The target was a structural protein from Solimonas fluminis, possibly a single domain of it.

Target sequence: MENALSALTLPRGLRNKNPGNLRPGSQWQGLASPPTDGQNYLVFVSDHYGLRAAALNLKNQQVKHGLRTVRAIITKYAPASDNNNTAAYIAAVAKRLGVGADAQIDMTSPATLERFLRAVVSHENGRGDYYDDGTYSRAVQAAL

Starting minibinder sequence: EPLYLNLDELTDPDLRRRLLSLHRMRIKYDQAVEDGDPAKAAAIQAAFARDFKQFKADYKAAQQ

Predicted structure:
């Protein structure tokens, strides 16, 4: 008998436990073996590590590269040159944060980072809240 | 046989909400297995099977 769970194909990011759809380049804790899906996307051993990596990547756009706005961070995270609708992505994240795209934000704030992460996950995998609040908050804390 | 659906392409809000719920159950199942909680994993699997069967029937009917 076919397992009913396997009859629903999840979006790639959710399937890979990589809801930020991160690509190879940086080293992250919790990468699977092999660490890629064969289509140049990372695979994590758990949602925790995948969410942590996405949160840490987003935070480091500010902490390491000085980017201070939704527009700047998303333009680098999902550039139009990678076949993204970057304008729509910026708008979605800004709306979730309740700020203008060019307002300065603090990605070291747990609340701001979590809202940003939730918006990224929703945009990357189809609009929706896929994880419980505790799953998000633990990943964000691990990235701070 | 596996069903491929993009949540953003569903216009019926009830079907969309139910598909999202199914995605969340699939995720929670994996977490229960990772946590070593077979009773929770089994309960989620049973709820998923029931809800997915009903979702597929209603989705197919909506396509006609």
């Amino acid at each position: 008998m076919e397992n009913a769970l396997s009859a629903l194909t999840l979006p790639r990011g959710l399937r890979n436990k990589n809801p930020g759809n991160l690509r190879p380049g940086s080293q992250w804790q919790g990468l699977a073996s092999p660490p890629t899906d064969g289509q140049n996307y990372l695979v994590f051993v758990s949602d925790h590590y995948g969410l942590r990596a996405a949160a840490l990547n987003l935070k480091n756009q500010q902490v390491k590269h000085g980017l201070r706005t939704v527009r700047a961070i998303i333009t680098k995270y999902a550039p139009a040159s990678d076949n993204n609708n970057t304008a729509a992505y910026i708008a979605a994240v800004a709306k979730r944060l309740g700020v203008g795209a060019d307002a300065q934000i603090d990605m070291t704030s747990p609340a701001t980072l979590e809202r940003f992460l939730r918006a990224v996950v929703s945009h990357e995998n189809g609009r929706g809240d896929y994880y419980d609040d505790g799953t998000y908050s633990r990943a964000v804390q691990a990235a701070l | 046989e596996p069903l491929y659906l993009n949540l953003d392409e569903l216009t019926d809000p009830d079907l969309r909400r139910r598909l999202l719920s199914l995605h969340r159950m699939r995720i929670k199942y994996d977490q229960a297995v990772e946590d070593g909680d077979p009773a929770k994993a089994a309960a989620i699997q049973a709820a998923f099977a029931r809800d997915f069967k009903q979702f597929k029937a209603d989705y197919k009917a909506a396509q006609q």

All structures and binding outcomes here are in silico predictions from a model's assessment of the interface, not measurements.

The first step was F48L, in the binder's second helix, and predicted binding was essentially unchanged. Phe48 had packed against the target's Ala4, Leu5 and Leu8, whereas the smaller leucine only grazed them. Binder Phe52 picked up a contact with target Ala4, which may have helped compensate. The starting design remained the current lead.

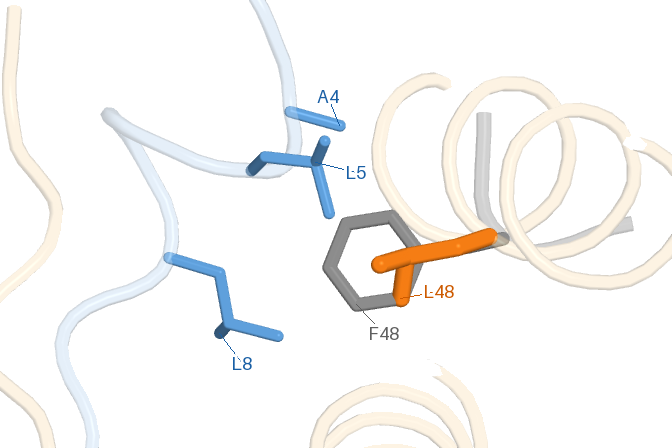
F48L beside target Ala4, Leu5 and Leu8, with the old side chain in gray, the new one in orange and the target's residues in blue. These views use one predicted model apiece and draw its polar contacts as dashes; the text counts only contacts that most of the models share.

Step 2 combined Y4D in the N-terminal loop with Q31R in the first helix, and predicted binding stayed about level. Asp4 rested against target Thr9, as the tyrosine had. Arg31 gave up the glutamine's hydrogen bond to target Asp47 and lay near the like charge of target Arg138. New packing by binder Pro2, Leu3 and Leu22 against the target's Ala7 and Leu8 may have offset this. Neither edit was kept.

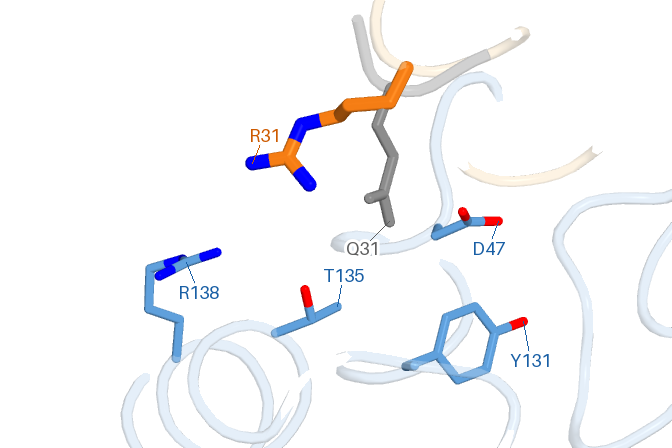
Q31R with target Asp47, Tyr131, Thr135 and Arg138.

With P2Y and R24F in step 3, predicted binding was greatly reduced. The model could not place this variant with confidence, so there were no new contacts to interpret. In the current lead, Pro2 only brushed the target. Arg24, in the first helix, hydrogen-bonded to the backbone of target Asp129 and Tyr131, packed against target Tyr130 and formed a salt bridge with target Asp132. Phenylalanine can supply none of those polar interactions, making R24F the likelier cause, though the pair did not isolate it. Both were discarded.

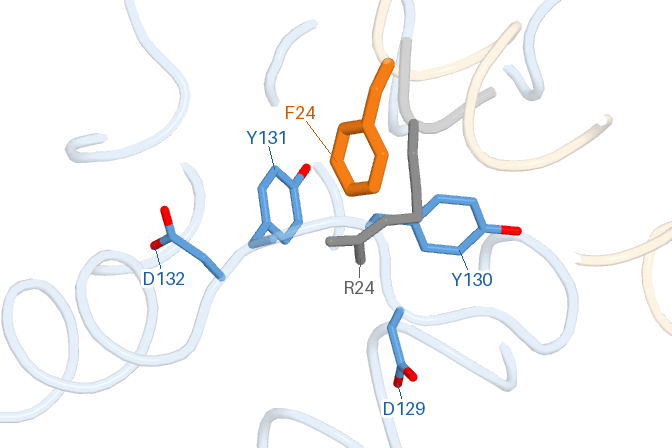
R24F with target Asp129, Tyr130, Tyr131 and Asp132.

Step 4 paired P2Y with D30E and left predicted binding much as it was. Tyr2, in the loop, leaned against the target's Ser6 and Ala7, which proline had hardly reached. In the first helix, Glu30 preserved the aspartate's salt bridge with target Lys17, offering the same charge on a longer side chain. That tyrosine was tolerated here strengthened the suspicion against R24F in the previous step. The current lead stood.

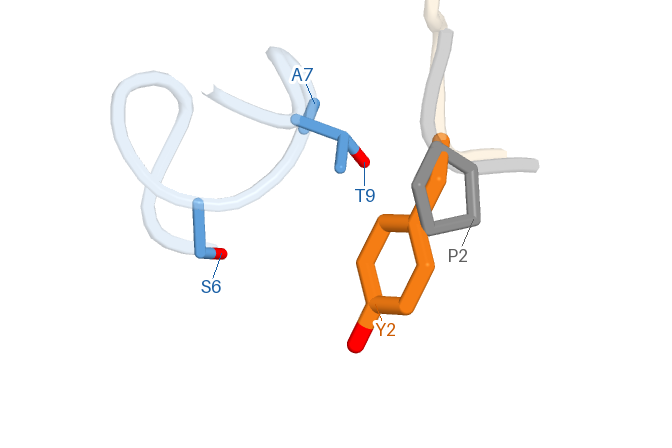
P2Y with target Ser6, Ala7 and Thr9.

R24G, in step 5, reduced predicted binding. With no side chain, position 24 lost its hydrogen bonds and salt bridge and made only faint contact with the target's Asp129 and Tyr130. Binder Leu7 also lost its packing on that tyrosine. Binder Lys28 found a salt bridge with target Asp129 and binder Leu20 gained some packing, but these apparently fell short of replacing the arginine. The edit was dropped.

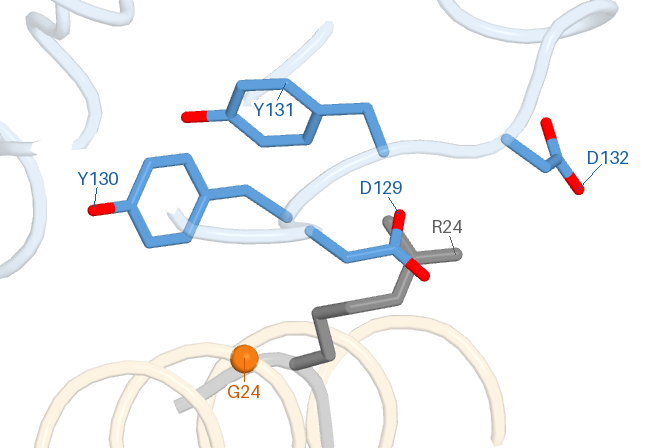
R24G with target Asp129, Tyr130, Tyr131 and Asp132.

Step 6 made Y29L in the first helix, and predicted binding fell sharply. Both tyrosine and leucine packed against target Leu5, and binder Asp30 even gained packing with target Lys17, so the contacts did not explain the loss. The aromatic ring might have helped hold the binder's helices together, but that was conjecture. Tyr29 was retained.

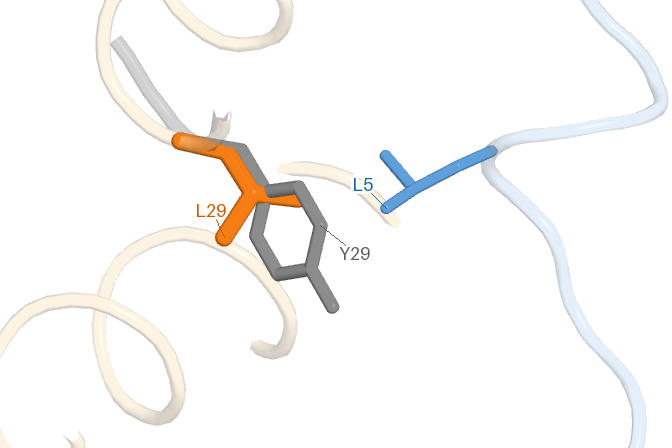
Y29L next to target Leu5.

A large reduction in predicted binding followed R24Y in step 7. Tyr24 still packed against target Tyr130, but made neither the backbone hydrogen bonds nor the salt bridge with target Asp132. Binder Asp30 also lost its salt bridge with target Lys17. Packing alone seemed a poor substitute for a positive, hydrogen-bonding group beside this acidic loop, and the edit was rejected.

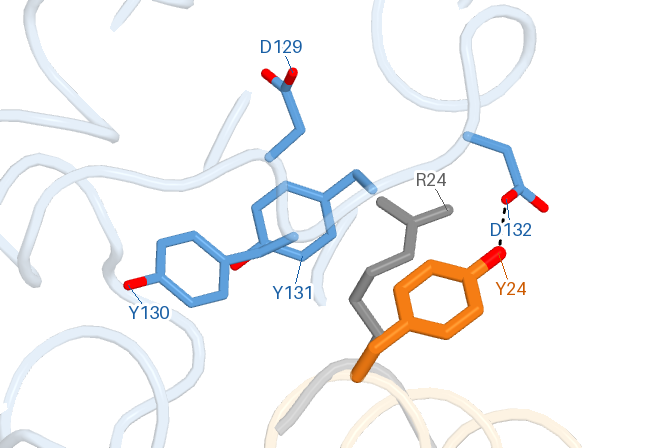
R24Y with target Asp129, Tyr130, Tyr131 and Asp132.

Step 8 was Q31N, and predicted binding was reduced. Asparagine, one carbon shorter than glutamine, still hydrogen-bonded to target Asp47. Elsewhere, binder Ile27 lost its packing with target Leu14, and binder Arg16 its packing with target Arg127. The shorter amide may have shifted the helix, but the contacts gave no clear explanation, particularly as the Arg31 variant had lost the hydrogen bond without a predicted cost. Gln31 stayed.

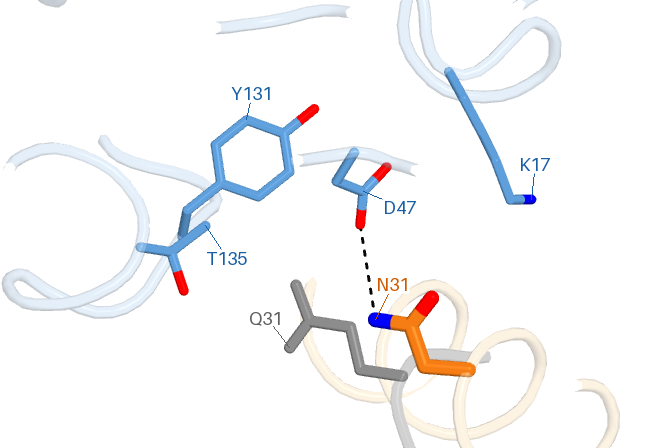
Q31N with target Lys17, Asp47, Tyr131 and Thr135.

In step 9, R26T left predicted binding much reduced, and the model found no reliable placement for the binder. From the first helix, Arg26 had hydrogen-bonded to the backbone of target Leu5 and packed against both that residue and target Leu10. Threonine is short and partly polar, and probably offered too little nonpolar surface to cover these leucines. It was not carried forward.

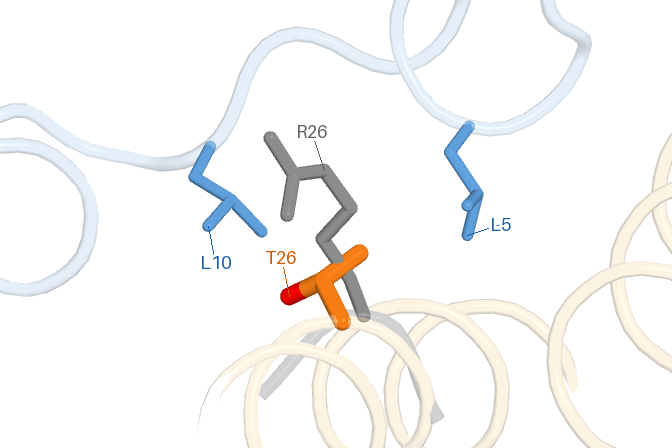
R26T, laid onto the earlier design's pose, with target Leu5 and Leu10.

Step 10 brought R16E and K28L together in the first helix, and predicted binding dropped steeply. Arg16 had sat close to the like charge of target Arg127, but had also packed against it and hydrogen-bonded to its backbone. Glu16 traded those contacts for a salt bridge with the same residue. Leu28 gave up the lysine's salt bridge with target Asp132, and binder Ile27 lost contact with target Leu14. The blame could not be divided between the edits, but creating an opposite-charge pair had not been enough. Both were set aside.

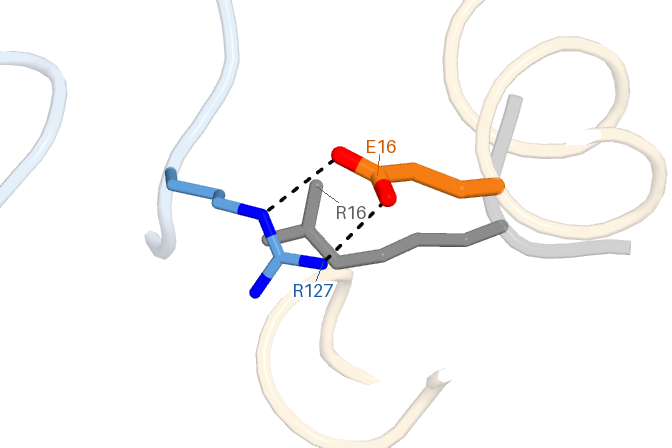
R16E beside target Arg127.

R24N and A49I made up step 11, which also reduced predicted binding by a wide margin. Asn24 kept a hydrogen bond to the backbone of target Asp129 but none of the arginine's other contacts. In the second helix, Ile49 packed against target Ala4, which alanine had scarcely touched. Binder Leu7 and His23 came away from target Tyr130, and binder Lys28 lost its salt bridge. The result fitted a need for arginine's reach and charge, although A49I could have contributed. The current lead was unaltered.

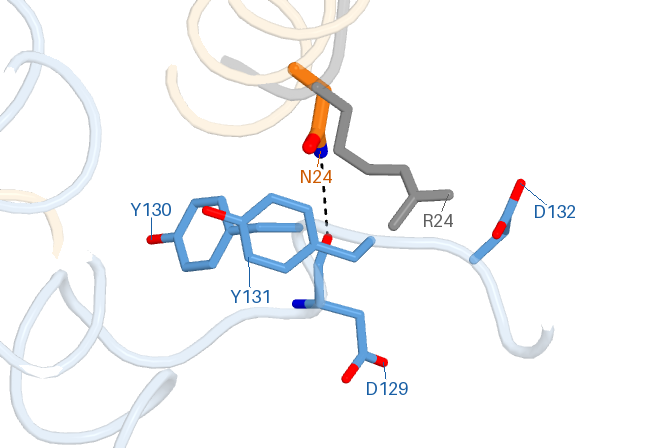
R24N with target Asp129, Tyr130, Tyr131 and Asp132.

Step 12 made H23F in the first helix, and predicted binding improved. Histidine had sat among the target's Leu8, Leu10, Pro11 and Tyr130, and phenylalanine packed against the same residues. These form a largely nonpolar surface, which plausibly suited a hydrocarbon ring better than one whose nitrogens had no hydrogen-bond partner on the target. Binder Leu22 also gained packing with target Leu8, while binder Arg16 and Ile27 lost some of theirs. The H23F design became the current lead.

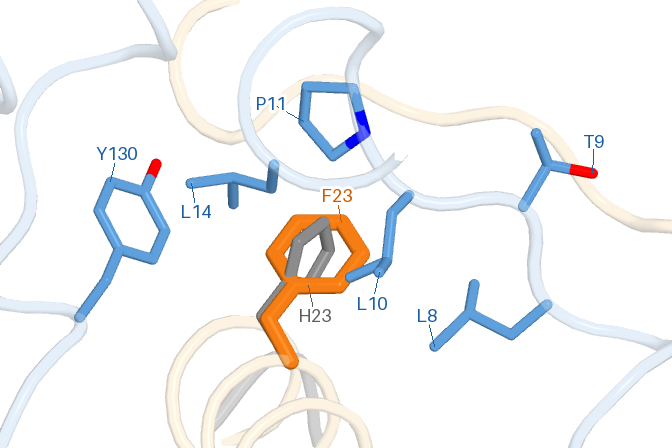
H23F with target Leu8, Thr9, Leu10, Pro11, Leu14 and Tyr130.

Step 13 added R26I and Q45N, and predicted binding was improved over that lead. Ile26 lost the arginine's backbone hydrogen bond but packed against target Leu8 as well as target Leu5 and Leu10. In the second helix, Asn45 kept the glutamine's packing with target Leu5 and added hydrogen bonds to the backbone of target Glu2 and Ala4. Binder Tyr29 gained contact with target Asn3, while binder Asp8 lost its packing with target Gly126 and its hydrogen bond to the backbone of target Arg127.

Set beside R26T, this suggested that position 26 needed enough nonpolar surface, which isoleucine or arginine's long stem could provide. Neither edit was tested alone, so the credit belonged to the pair. Both joined H23F in the current lead.

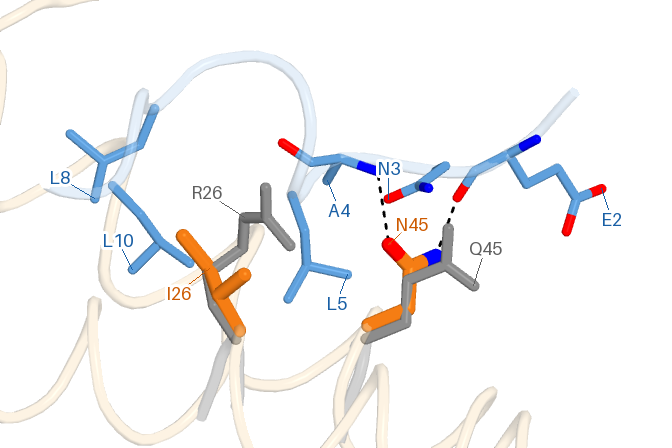
R26I and Q45N with target Glu2, Asn3, Ala4, Leu5, Leu8 and Leu10.

R50V, in step 14, made no real difference to predicted binding. Neither arginine nor valine at this second-helix position held a lasting contact with the target, which probably explained why the loss of a charge mattered so little. The edit was not adopted.

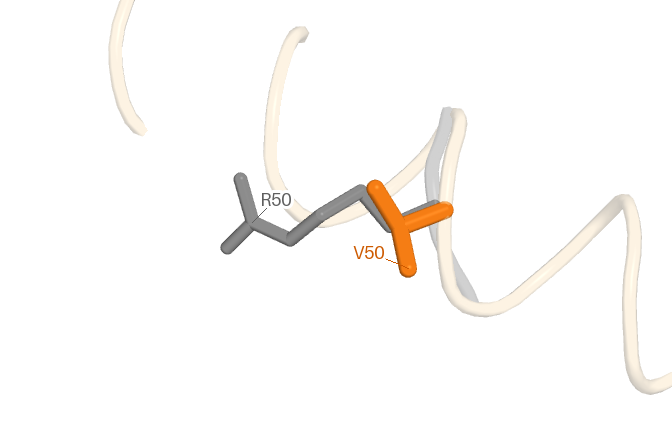
R50V, with no target residue close enough to be drawn.

Step 15 joined Y4D with L20F, and predicted binding was heavily reduced. Asp4 no longer held the tyrosine's contact with target Thr9. In the first helix, Leu20 had fitted against the target's Gly128 and Tyr130, but Phe20 lay against the target's Gly126 and Arg127 instead. Binder Leu3 lost its backbone hydrogen bond to target Thr9, binder Leu7 left target Tyr130, and binder Arg16 lost its hydrogen bond. Since Y4D had been tolerated in an earlier combination, the larger ring was the main suspect. Neither edit was kept.

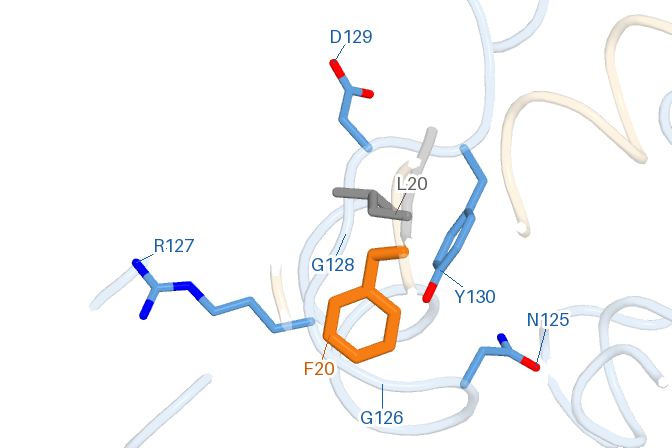
L20F with the target stretch from Asn125 to Tyr130.

Predicted binding was reduced by L22G and F48N in step 16. Gly22, in the first helix, all but lost the leucine's contact with target Leu8. Asn48 only grazed target Leu5, where phenylalanine had covered the target's Ala4, Leu5 and Leu8. Binder Ile26 and Phe52 lost packing too, and binder Asp30 lost its salt bridge, despite some contacts gained by the binder's loop. Removing nonpolar bulk from both sides of target Leu8 was a plausible cause, and glycine may also have loosened the helix. The edits could not be judged separately, and both were dropped.

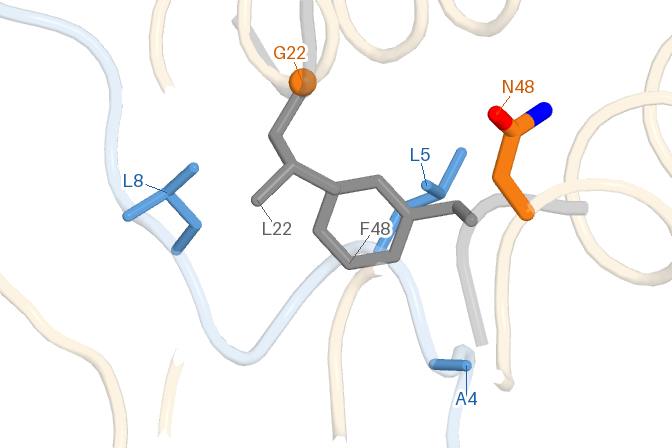
F48N and L22G with target Ala4, Leu5 and Leu8.

Step 17 was K40R, in the second helix, and predicted binding hardly moved. The exchange preserved the positive charge, and neither side chain made a persistent contact with the target. The current lead kept Lys40.

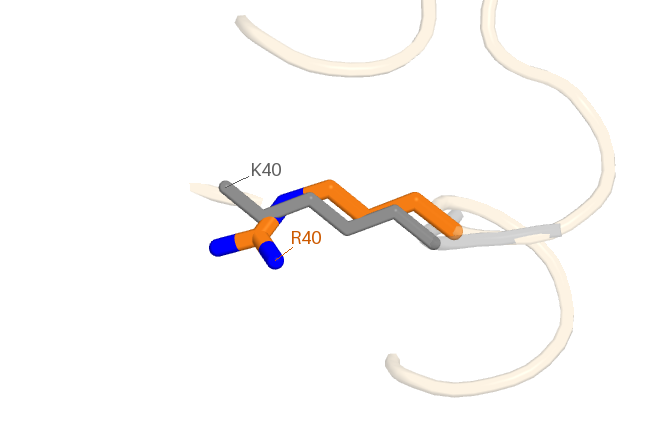
K40R, with no target residue near enough to be shown.

In step 18, L20F on its own greatly reduced predicted binding. The ring again lay against the target's Gly126 and Arg127 instead of Gly128 and Tyr130. Binder Leu3 and Tyr4 lost their contacts with target Thr9, and binder Leu7 lost its packing with target Tyr130. L20F was therefore sufficient for a large loss without Y4D, probably because the ring was too bulky for the leucine's site and displaced the binder's N-terminal loop. The edit was rejected.

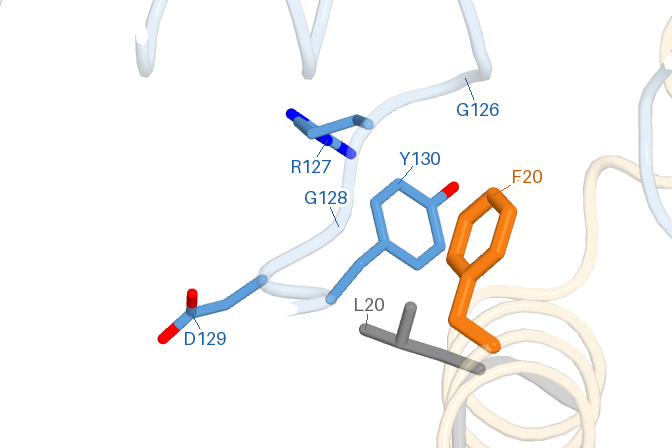
L20F with target Gly126, Arg127, Gly128, Asp129 and Tyr130.

Step 19 combined K28F and I44V, with predicted binding about unchanged. Phe28 replaced the lysine's salt bridge to target Asp132 with packing against the same residue. In the second helix, Val44 lost the isoleucine's faint contact with target Leu5. The Lys28 salt bridge thus appeared dispensable here, which cast more suspicion on R16E in step 10 without proving it responsible. The current lead stood.

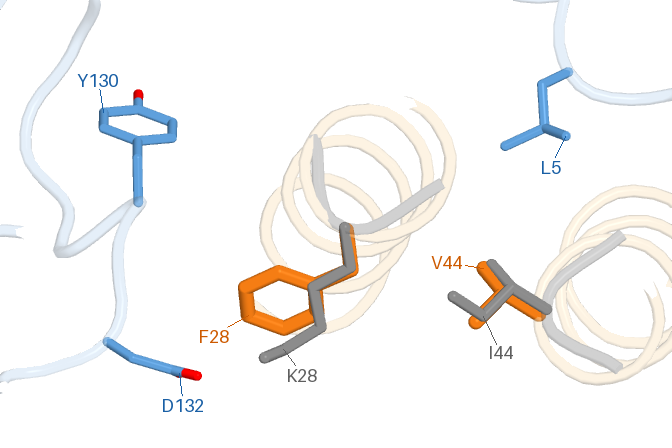
K28F and I44V with target Leu5, Tyr130 and Asp132.

The best design overall came from step 13 and carried H23F, R26I and Q45N. Its predicted binding was improved over the start, and its interface was modelled with confidence.

Final sequence: EPLYLNLDELTDPDLRRRLLSLFRMIIKYDQAVEDGDPAKAAAINAAFARDFKQFKADYKAAQQ

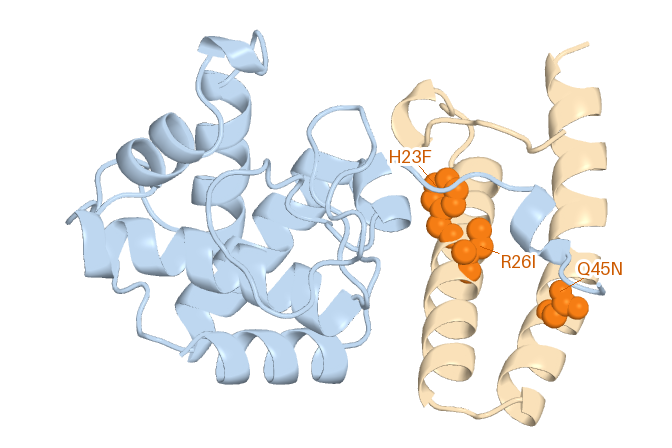
The whole final complex, with the target in pale blue, the binder in pale orange and the side chains that differ from the start as orange spheres.

For this target, the predictions favored nonpolar cover over its Leu5, Leu8, Leu10 and Pro11. On the binder, that meant phenylalanine at 23 and isoleucine at 26, the latter together with an asparagine at 45 that hydrogen-bonded to the target's backbone. Binder Leu22, Tyr29, Phe48 and Phe52 completed the cover. Leucine was tolerated at 48 but not at 29.

Along the target's Arg127 to Asp132 loop, the predictions favored leucine at binder position 20 and the long, positive arginine at 24, where every variant with a replacement fared worse. Binder Arg16 was worth keeping despite its like-charged neighbor, though it was never edited alone. The lead also retained backbone pairing between binder Leu3 and the target's Ala7 and Thr9, an acidic side chain at 30 facing target Lys17, and glutamine at 31 facing target Asp47. Binder positions 2, 4, 28, 40, 44 and 50 accepted substitutions in at least one variant, with no predicted gain.

The predictions argued against a bulky ring at 20, an aromatic or short residue at 24, threonine at 26, asparagine at 31, and stripping nonpolar bulk from 22 and 48 together.